Client: The target is the antibiotic biosynthesis monooxygenase from Phaeobacter italicus, possibly one domain of it: MWCKTNSEPQRESTVQEAIIVTIKPIRETREALISMLKGMIRKTQDFPGCLTARFLDSQDRKELVIFQVWDSSEALEAYLTWRAERGDFMQINDYIEEEQVFRTYSVLV
The starting binder is a nanobody of 114 residues, numbered straight along the chain: QVQLVESGGGLVQAGGSLRLSCAASGSTNGILRAGWYRQAPGKQRELVAAIAISGRINYADSVKGRFTLSRDNAKNTVYLQMNSLKPEDTAVYYCNVLSPSNYWGQGTQVTVSS

In silico complex, binder last:
């Protein structure tokens, strides 16, 4: 039993972190990129701390979005480091019009 | 495509101060995570200070209270203010940035004389 927990406000939950990745595929190789990313994202769903990972297409089909929620910022950081060390972010450069845009968010609800 | 420009190192007397800077030139995504590591001759590279993706800052025990890590997101720059320097702080200091690939600076020498 935690002595300090009884005498102080205590937050037990870890703030969840989200990441949104926006990708502009090259038209001629769009389907190859989608197939590649589907494989990667299925592996992401099994990575420790991943709560959800979804792969989205825009209505005009000019933008792809990867949306992920992680149980902590530490888990997200471990995942991104793992991908970076494998060279996975560089692997897709030949399939995209410009560099991917990554934005991270603390989950409020 | 991201290049790290490190500056601020040099020779300083014990008790003095230095401020290291690391600018992430050419970054589209800015800095997701950043920090400073150091390596003295014959020793392993060790963490000095880092800002996690959450914004939480971790310091090595040997530098707590003396070093302050900060960042300026508009400039994509990370700073390490080093106060009360000791000869034991002598090392090559390396900037490390996640953006989203992992980048390392070439290193800057910090030498603290007695």
């Amino acid at each position: 039993m935690w002595c300090k927990t009884n005498s102080e406000p205590q937050r037990e939950s870890t703030v969840q972190e989200a990441i949104i990745v926006t990708i502009k595929p090259i038209r001629e190789t769009r389907e190859a990129l989608i197939s590649m990313l589907k494989g990667m994202i299925r592996k992401t769903q099994d990575f420790p701390g991943c709560l959800t990972a979804r792969f989205l297409d825009s209505q005009d089909r000019k933008e792809l979005v990867i949306f992920q929620v992680w149980d902590s910022s530490e888990a997200l950081e471990a995942y991104l480091t793992w991908r970076a060390e494998r060279g996975d972010f560089m692997q897709i450069n030949d399939y995209i019009e410009e560099e991917q845009v990554f934005r991270t968010y603390s989950v409020l609800v | 495509q991201v290049q790290l420009v490190e500056s601020g190192g040099g020779l300083v007397q014990a008790g003095g101060s230095l401020r290291l800077s690391c600018a992430a030139s050419g970054s589209t995504n800015g800095i997701l995570r950043a920090g400073w590591y150091r390596q003295a001759p014959g020793k392993q590279r060790e963490l000095v200070a880092a800002i996690a993706i959450s914004g939480r800052i971790n310091y090595a025990d040997s530098v707590k209270g003396r070093f302050t890590l900060s960042r300026d997101n508009a400039k994509n720059t990370v700073y390490l203010q080093m106060n009360s320097l000791k000869p034991e702080d002598t090392a090559v200091y390396y900037c490390n940035v996640l953006s989203p690939s992992n980048y390392w600076g070439q290193g800057t020498q910090v030498t603290v004389s007695s």
Which part of the target does it sit on, and how far can the answers be trusted?

Consultant: The site joins a helical face (S73, L76, E77, L80, T81, A84, E85, F89, M90) to strand residues E17, V101, F102 and T104 and loop residues E99 and Q100. It mixes greasy patches with several acidic glutamates. In the starting pose, binder R33 pairs its charge with target E77, N29 holds the E99–F102 stretch, I53 lies against L76, E77 and T104, and P100 rests on F89 and F102. Structures and outcomes alike are computed; no experiment has checked whether any change really helps or hurts.

Client: Take the first variant, R33N with I53V. R33 is in CDR1 and I53 in CDR2. What happens?

Consultant: Predicted binding is much weaker, so the starting design remains the reference. There, R33 forms a salt bridge with target E77 and a hydrogen bond to T81, while I53 covers L76, E77 and T104. The model cannot place the variant reliably, so its new contacts are unreadable. A likely factor is that asparagine has no charge to offer E77, but the two changes are not separated.

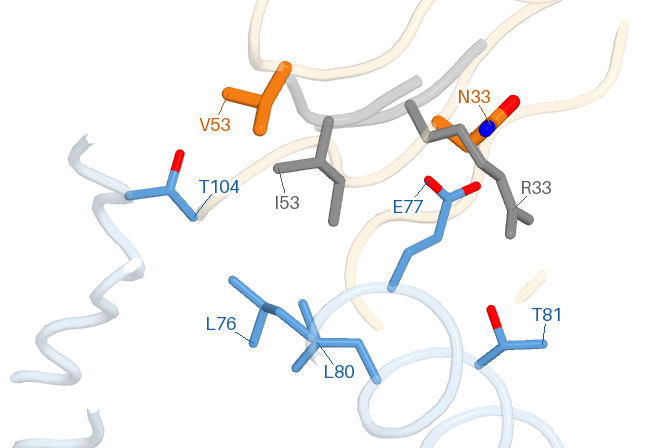
Close-up of R33N and I53V, the variant laid onto the earlier pose, with old side chains gray, new ones orange, and target residues L76, E77, L80, T81 and T104 blue. Dashes in these pictures mark polar contacts in a single prediction; the text goes by what most predictions agree on, which may be fewer bonds.

Client: What about N29Y together with R33K, both in CDR1?

Consultant: This pair is predicted to impair binding, and the reference stays. In it, the N29 side chain hydrogen-bonds to the backbone of target Q100 and F102 and touches V101 and F102. Lysine keeps the positive charge at 33, and tyrosine puts a bulky ring at 29. Again the variant's pose is too uncertain to read, so neither change can be blamed alone.

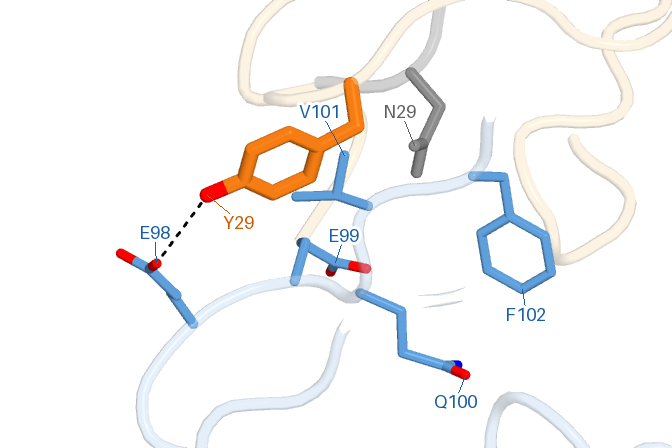
Close-up of N29Y, with target residues E98, E99, Q100, V101 and F102.

Client: Next is S101A, in CDR3.

Consultant: The modelled interaction is about as strong as before, and the reference is kept. S101 only grazes target A84, F89 and M90, and alanine grazes A84 and F89 in much the same way. The serine hydroxyl makes no listed hydrogen bond here, which probably explains why losing it costs so little.

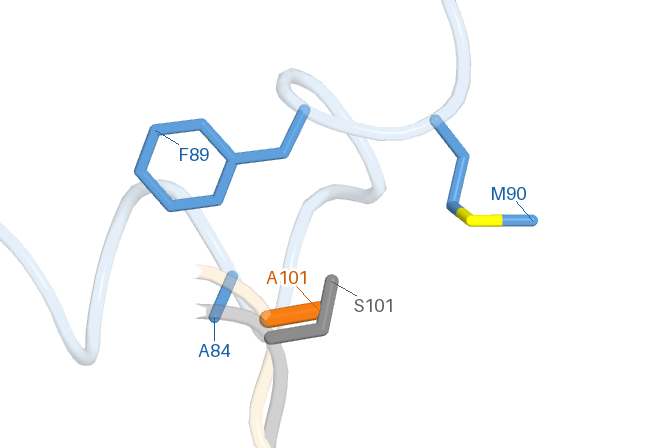
Close-up of S101A, with target residues A84, F89 and M90.

Client: And S54N, in CDR2?

Consultant: Predicted binding is stronger, and this variant becomes the new reference. S54 makes only marginal contact with target S73, whereas N54 sits firmly against it. The longer, still polar side chain probably reaches this polar neighbour better.

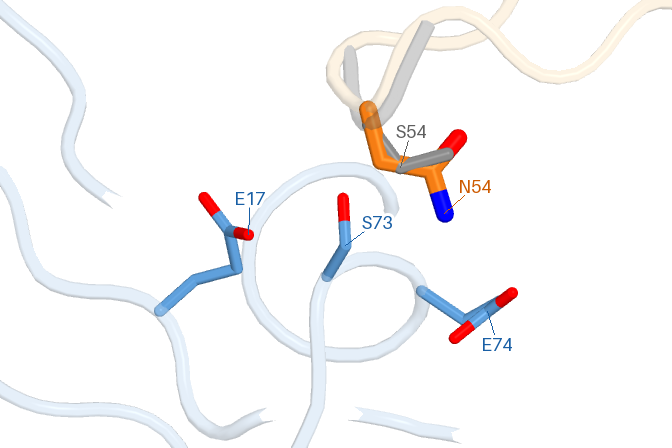
Close-up of S54N, with target residues E17, S73 and E74.

Client: With N54 in place, how does N29F do?

Consultant: The modelled interaction gets weaker, so the N54 reference stands. Phenylalanine rests on target Q100 and F102, but the N29 hydrogen bonds to the backbone of those residues are gone, as is the neighbouring T28 bond to E99. The likely reason is that an aromatic ring cannot replace the hydrogen bonding of an amide.

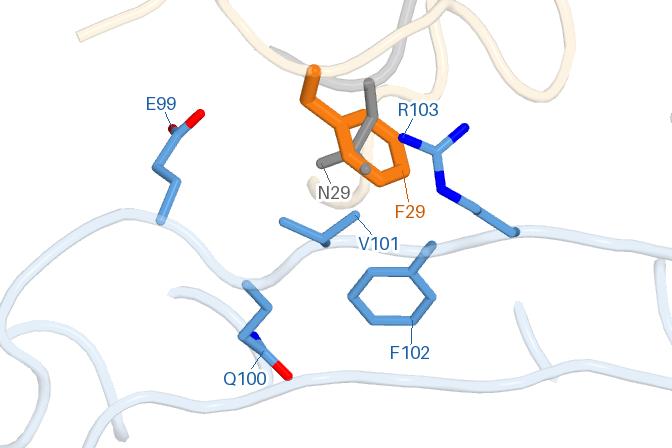
Close-up of N29F, with target residues E99, Q100, V101, F102 and R103.

Client: L98F puts a larger greasy residue in CDR3. What does it do?

Consultant: It is predicted to impair binding, leaving the reference as it was. L98 lightly touches target L80 and A84; F98 presses on both more fully, and N54 even gains a hydrogen bond to S73. The listed contacts therefore don't explain the loss. More contact is not automatically better.

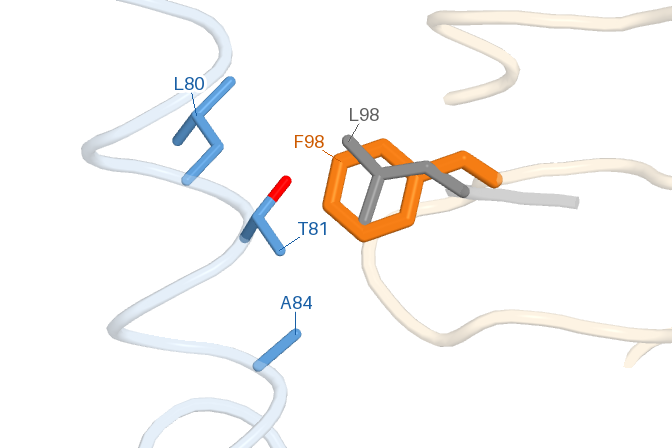
Close-up of L98F, with target residues L80, T81 and A84.

Client: Now G30N in CDR1 with N58G in CDR2. Neither original residue has a steady target contact.

Consultant: The pair is predicted to improve binding and is carried forward as the reference. The pose shifts, and N30 takes over much of the work: its side chain hydrogen-bonds to E99 and to the backbone of Q100 and F102, and it lies against V101 and F102. N29 gives up its own bonds to that backbone, T28 loses its bond to E99, and S101 now rests on M90. G58 still has no steady contact. The asparagine amide plausibly suits this polar stretch, though the pair was not split to prove it.

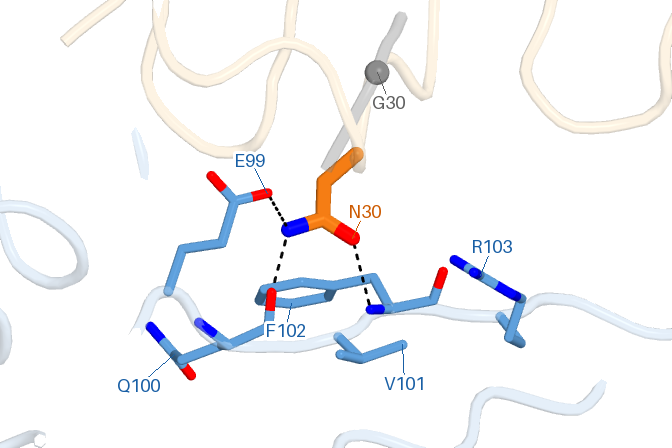
Close-up of G30N, the old binder laid onto the new pose, with target residues E99, Q100, V101, F102 and R103.

Client: What does P100V do, in the middle of CDR3?

Consultant: Predicted binding is stronger, and V100 joins the reference. P100 covers target F89 and F102; V100 covers those plus M90 and E99. Elsewhere, L98 now rests on L80 and T81 and the I53 backbone gains a hydrogen bond to T104, while S101 loses its contact with M90. A greasy valine probably matches the F89–M90 patch well.

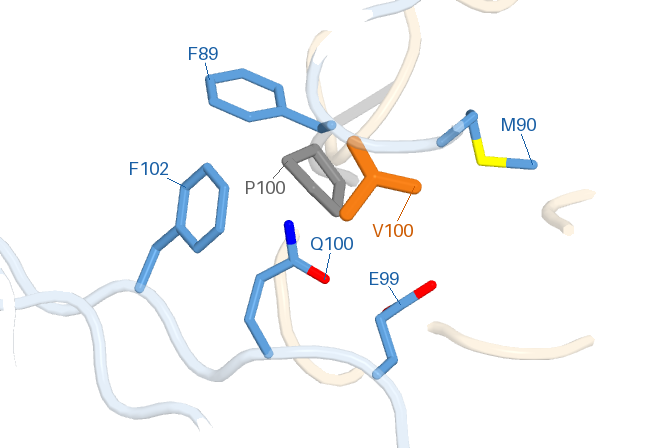
Close-up of P100V, with target residues F89, M90, E99, Q100 and F102.

Client: R56Y and G58M both alter the end of CDR2. How do they fare?

Consultant: Together they are predicted to impair binding, and the reference is unchanged. R56 and G58 have only faint contact with target W2. In the variant, Y56 sits against E8 and E12 and hydrogen-bonds to E12, while M58 covers W2. These added contacts do not explain the loss, and the two changes cannot be told apart.

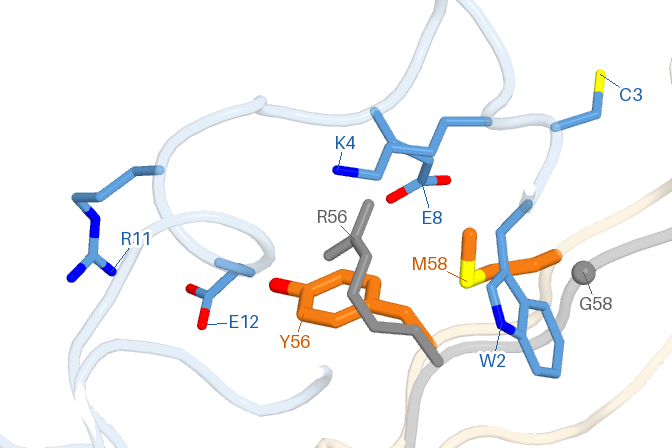
Close-up of R56Y and G58M, with target residues W2, C3, K4, E8, R11 and E12.

Client: Consider A52F in CDR2 with N102R in CDR3.

Consultant: The modelled interaction gets much weaker, and neither change is kept. A52 touches target W2, while F52 swings onto L76, E77 and L80. N102 trades its hydrogen bond to E85 for a salt bridge from R102. The cost shows nearby: R33 no longer rests on E77, and I53 loses L76 and E77. One inference is that the large ring crowds its neighbours, though the changes were made together.

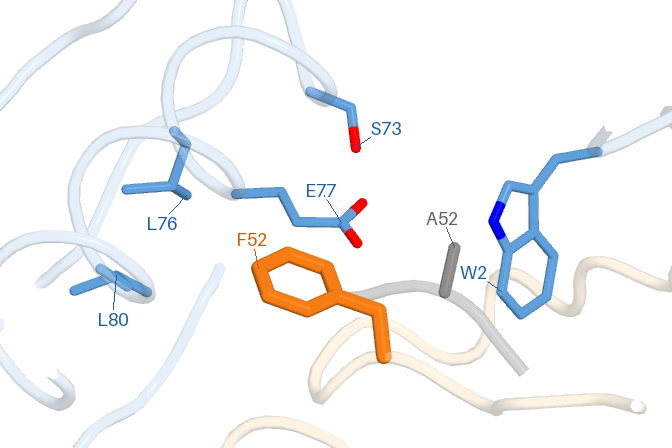
Close-up of A52F, with target residues W2, S73, L76, E77 and L80.

Client: With E99 close by, what about N30R?

Consultant: Predicted binding is much weaker, so N30 stays in the reference. N30 hydrogen-bonds through its side chain to E99 and to the backbone of Q100 and F102. In the shifted pose, R30 reaches E99 only through its own backbone and loses the bonds to Q100 and F102. R33, I53 and N54 each lose a contact too. Despite the acidic neighbour, arginine's long charged chain seems a poor stand-in for the compact amide.

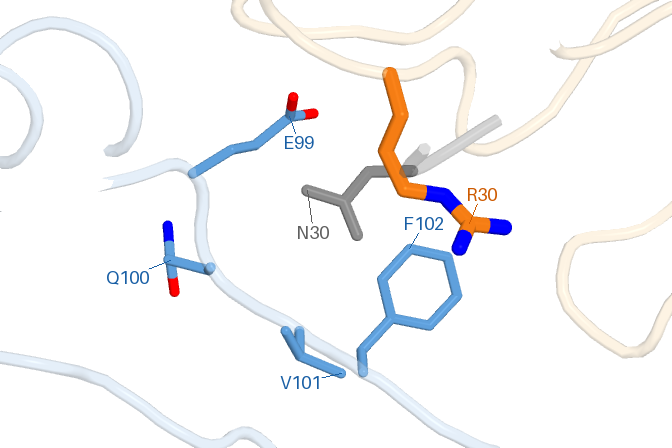
Close-up of N30R, with target residues E99, Q100, V101 and F102.

Client: S101 comes up again, this time as S101Y.

Consultant: This change is predicted to impair binding, and the reference holds. Serine and tyrosine both make only slight contact with target A84, so the larger ring gains nothing visible. Meanwhile N30 loses its hydrogen bond to E99. The added bulk may disturb the fit, but the contacts don't show how.

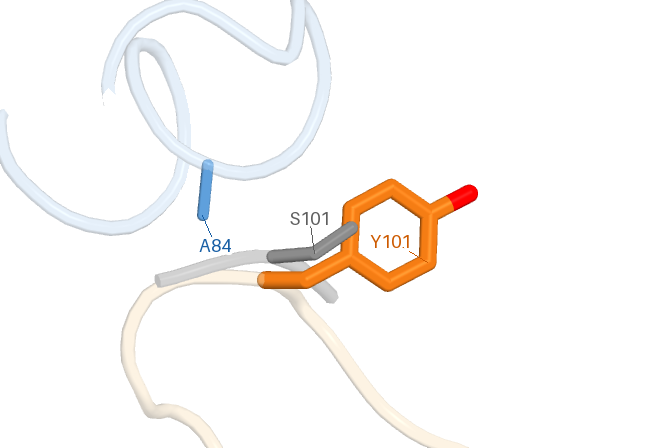
Close-up of S101Y, with target residue A84.

Client: Now that N30 is in place, does N29S matter?

Consultant: Predicted binding is essentially unchanged, and the reference keeps N29. Either residue touches target E99 only faintly. With N30 holding the neighbouring backbone, position 29 probably has less to do here than in the starting pose, so a smaller polar side chain is tolerated.

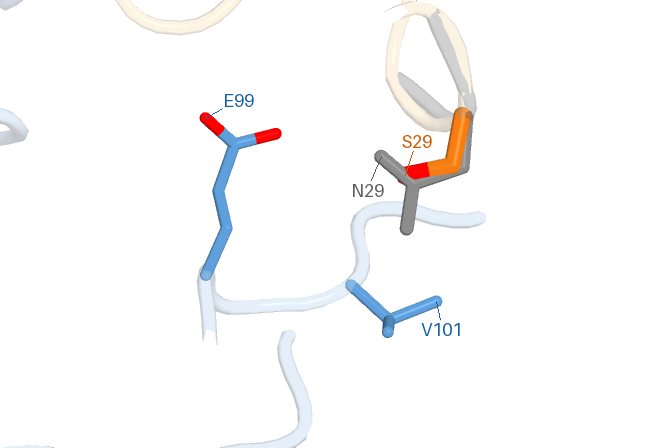
Close-up of N29S, with target residues E99 and V101.

Client: Then S27G, in CDR1, with A52H, in CDR2.

Consultant: The pair is predicted to improve binding and becomes the reference. A52 rests on target W2, whereas H52 turns to E77, lying against it and hydrogen-bonding to it. S27 has a slight contact with E99 that G27 lacks, yet T28 regains its bond to E99 and N29 bonds to E99 through both side chain and backbone. Polar histidine plausibly suits the acidic E77, but the share owed to each change is unknown.

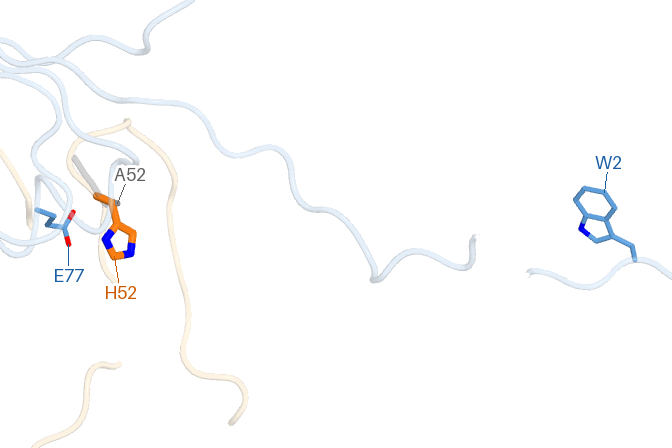
Close-up of A52H, with target residues W2 and E77.

Client: What of L98N with S99R, both in CDR3?

Consultant: Predicted binding is much weaker, and the reference is untouched. L98 covers target L80 and T81, while S99 only skims A84 and F89. The variant has no dependable pose, so its contacts can't be compared. Putting polar asparagine where leucine meets L80 is a likely problem, but arginine at 99 may share the blame.

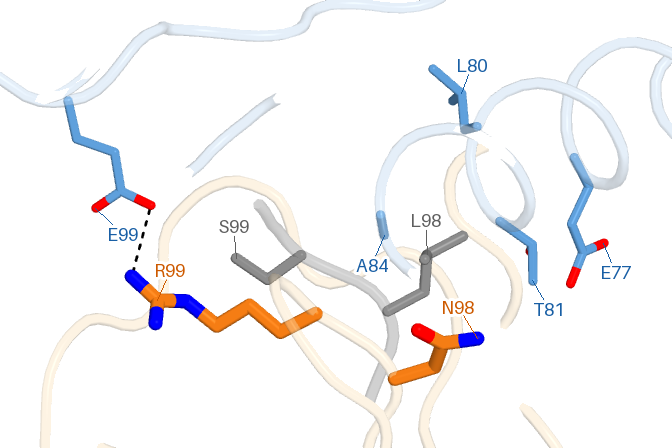
Close-up of L98N and S99R, with target residues E77, L80, T81, A84 and E99.

Client: T28N and S101T are both modest swaps. What do they do?

Consultant: Together they make the modelled interaction much weaker, so the reference stays. T28 has one hydrogen bond to target E99; N28 forms several with E99 and Q100, and T101 settles on M90. In exchange, N29 loses its bonds with E99, and so does N30. N28 may be displacing its neighbours rather than adding to them, but the pair leaves that unproven.

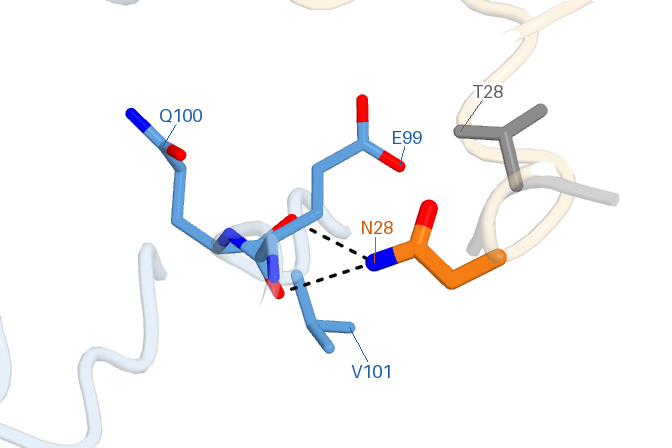
Close-up of T28N, the old binder laid onto the new pose, with target residues E99, Q100 and V101.

Client: And I53Y with L98S?

Consultant: Predicted binding is again much weaker, and the reference is retained. I53 covers target S73, L76 and E77 and makes backbone hydrogen bonds to E77 and T104; L98 covers L80 and T81. No reliable pose emerges for the variant. Swapping leucine for small, polar serine probably gives up greasy contact, but the tyrosine could matter as much.

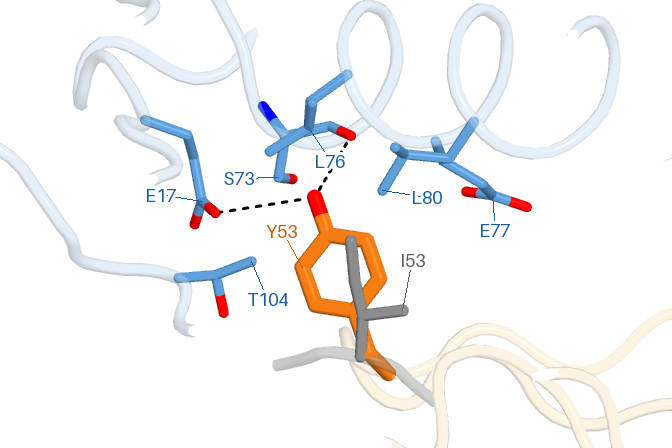
Close-up of I53Y, with target residues E17, S73, L76, E77, L80 and T104.

Client: Which design comes out best overall?

Consultant: The current reference does, with S27G, G30N, A52H, S54N, N58G and P100V. Its predicted binding is much stronger than that of the starting design, and its modelled interface is confident. Its sequence is: QVQLVESGGGLVQAGGSLRLSCAASGGTNNILRAGWYRQAPGKQRELVAAIHINGRIGYADSVKGRFTLSRDNAKNTVYLQMNSLKPEDTAVYYCNVLSVSNYWGQGTQVTVSS

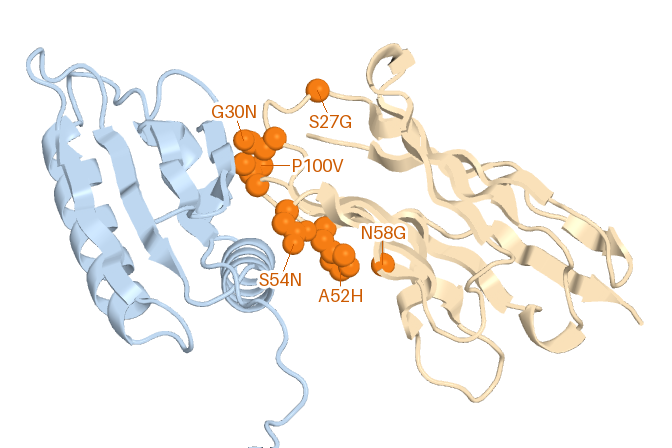
The whole final complex, with the target pale blue, the binder pale orange, and the side chains that differ from the start shown as orange spheres.

Client: So what does this target want from a binder?

Consultant: The predictions favor three anchor zones. Along E99–F102, they favor compact, polar CDR1 side chains: asparagine at 30, with threonine at 28 and asparagine or serine at 29. Aromatics at 29 and arginine at 30 fare badly. Around E77, they favor keeping R33 for its charge, isoleucine at 53 and asparagine at 54, beside S73. Histidine at 52 looks promising, though it arrived with S27G; phenylalanine there came with N102R in a much weaker variant.

On the greasy helix face, they favor leucine at 98 against L80 and valine at 100 against F89 and M90. Phenylalanine at 98 is predicted to be worse even alone, while asparagine and serine there appear only in failing pairs. Position 101 is best kept small, as serine or alanine, and N102 already serves E85 well. The main thing to avoid is adding bulk or charge just to gain contacts: several such variants touch more of the target, yet their predicted binding is weaker.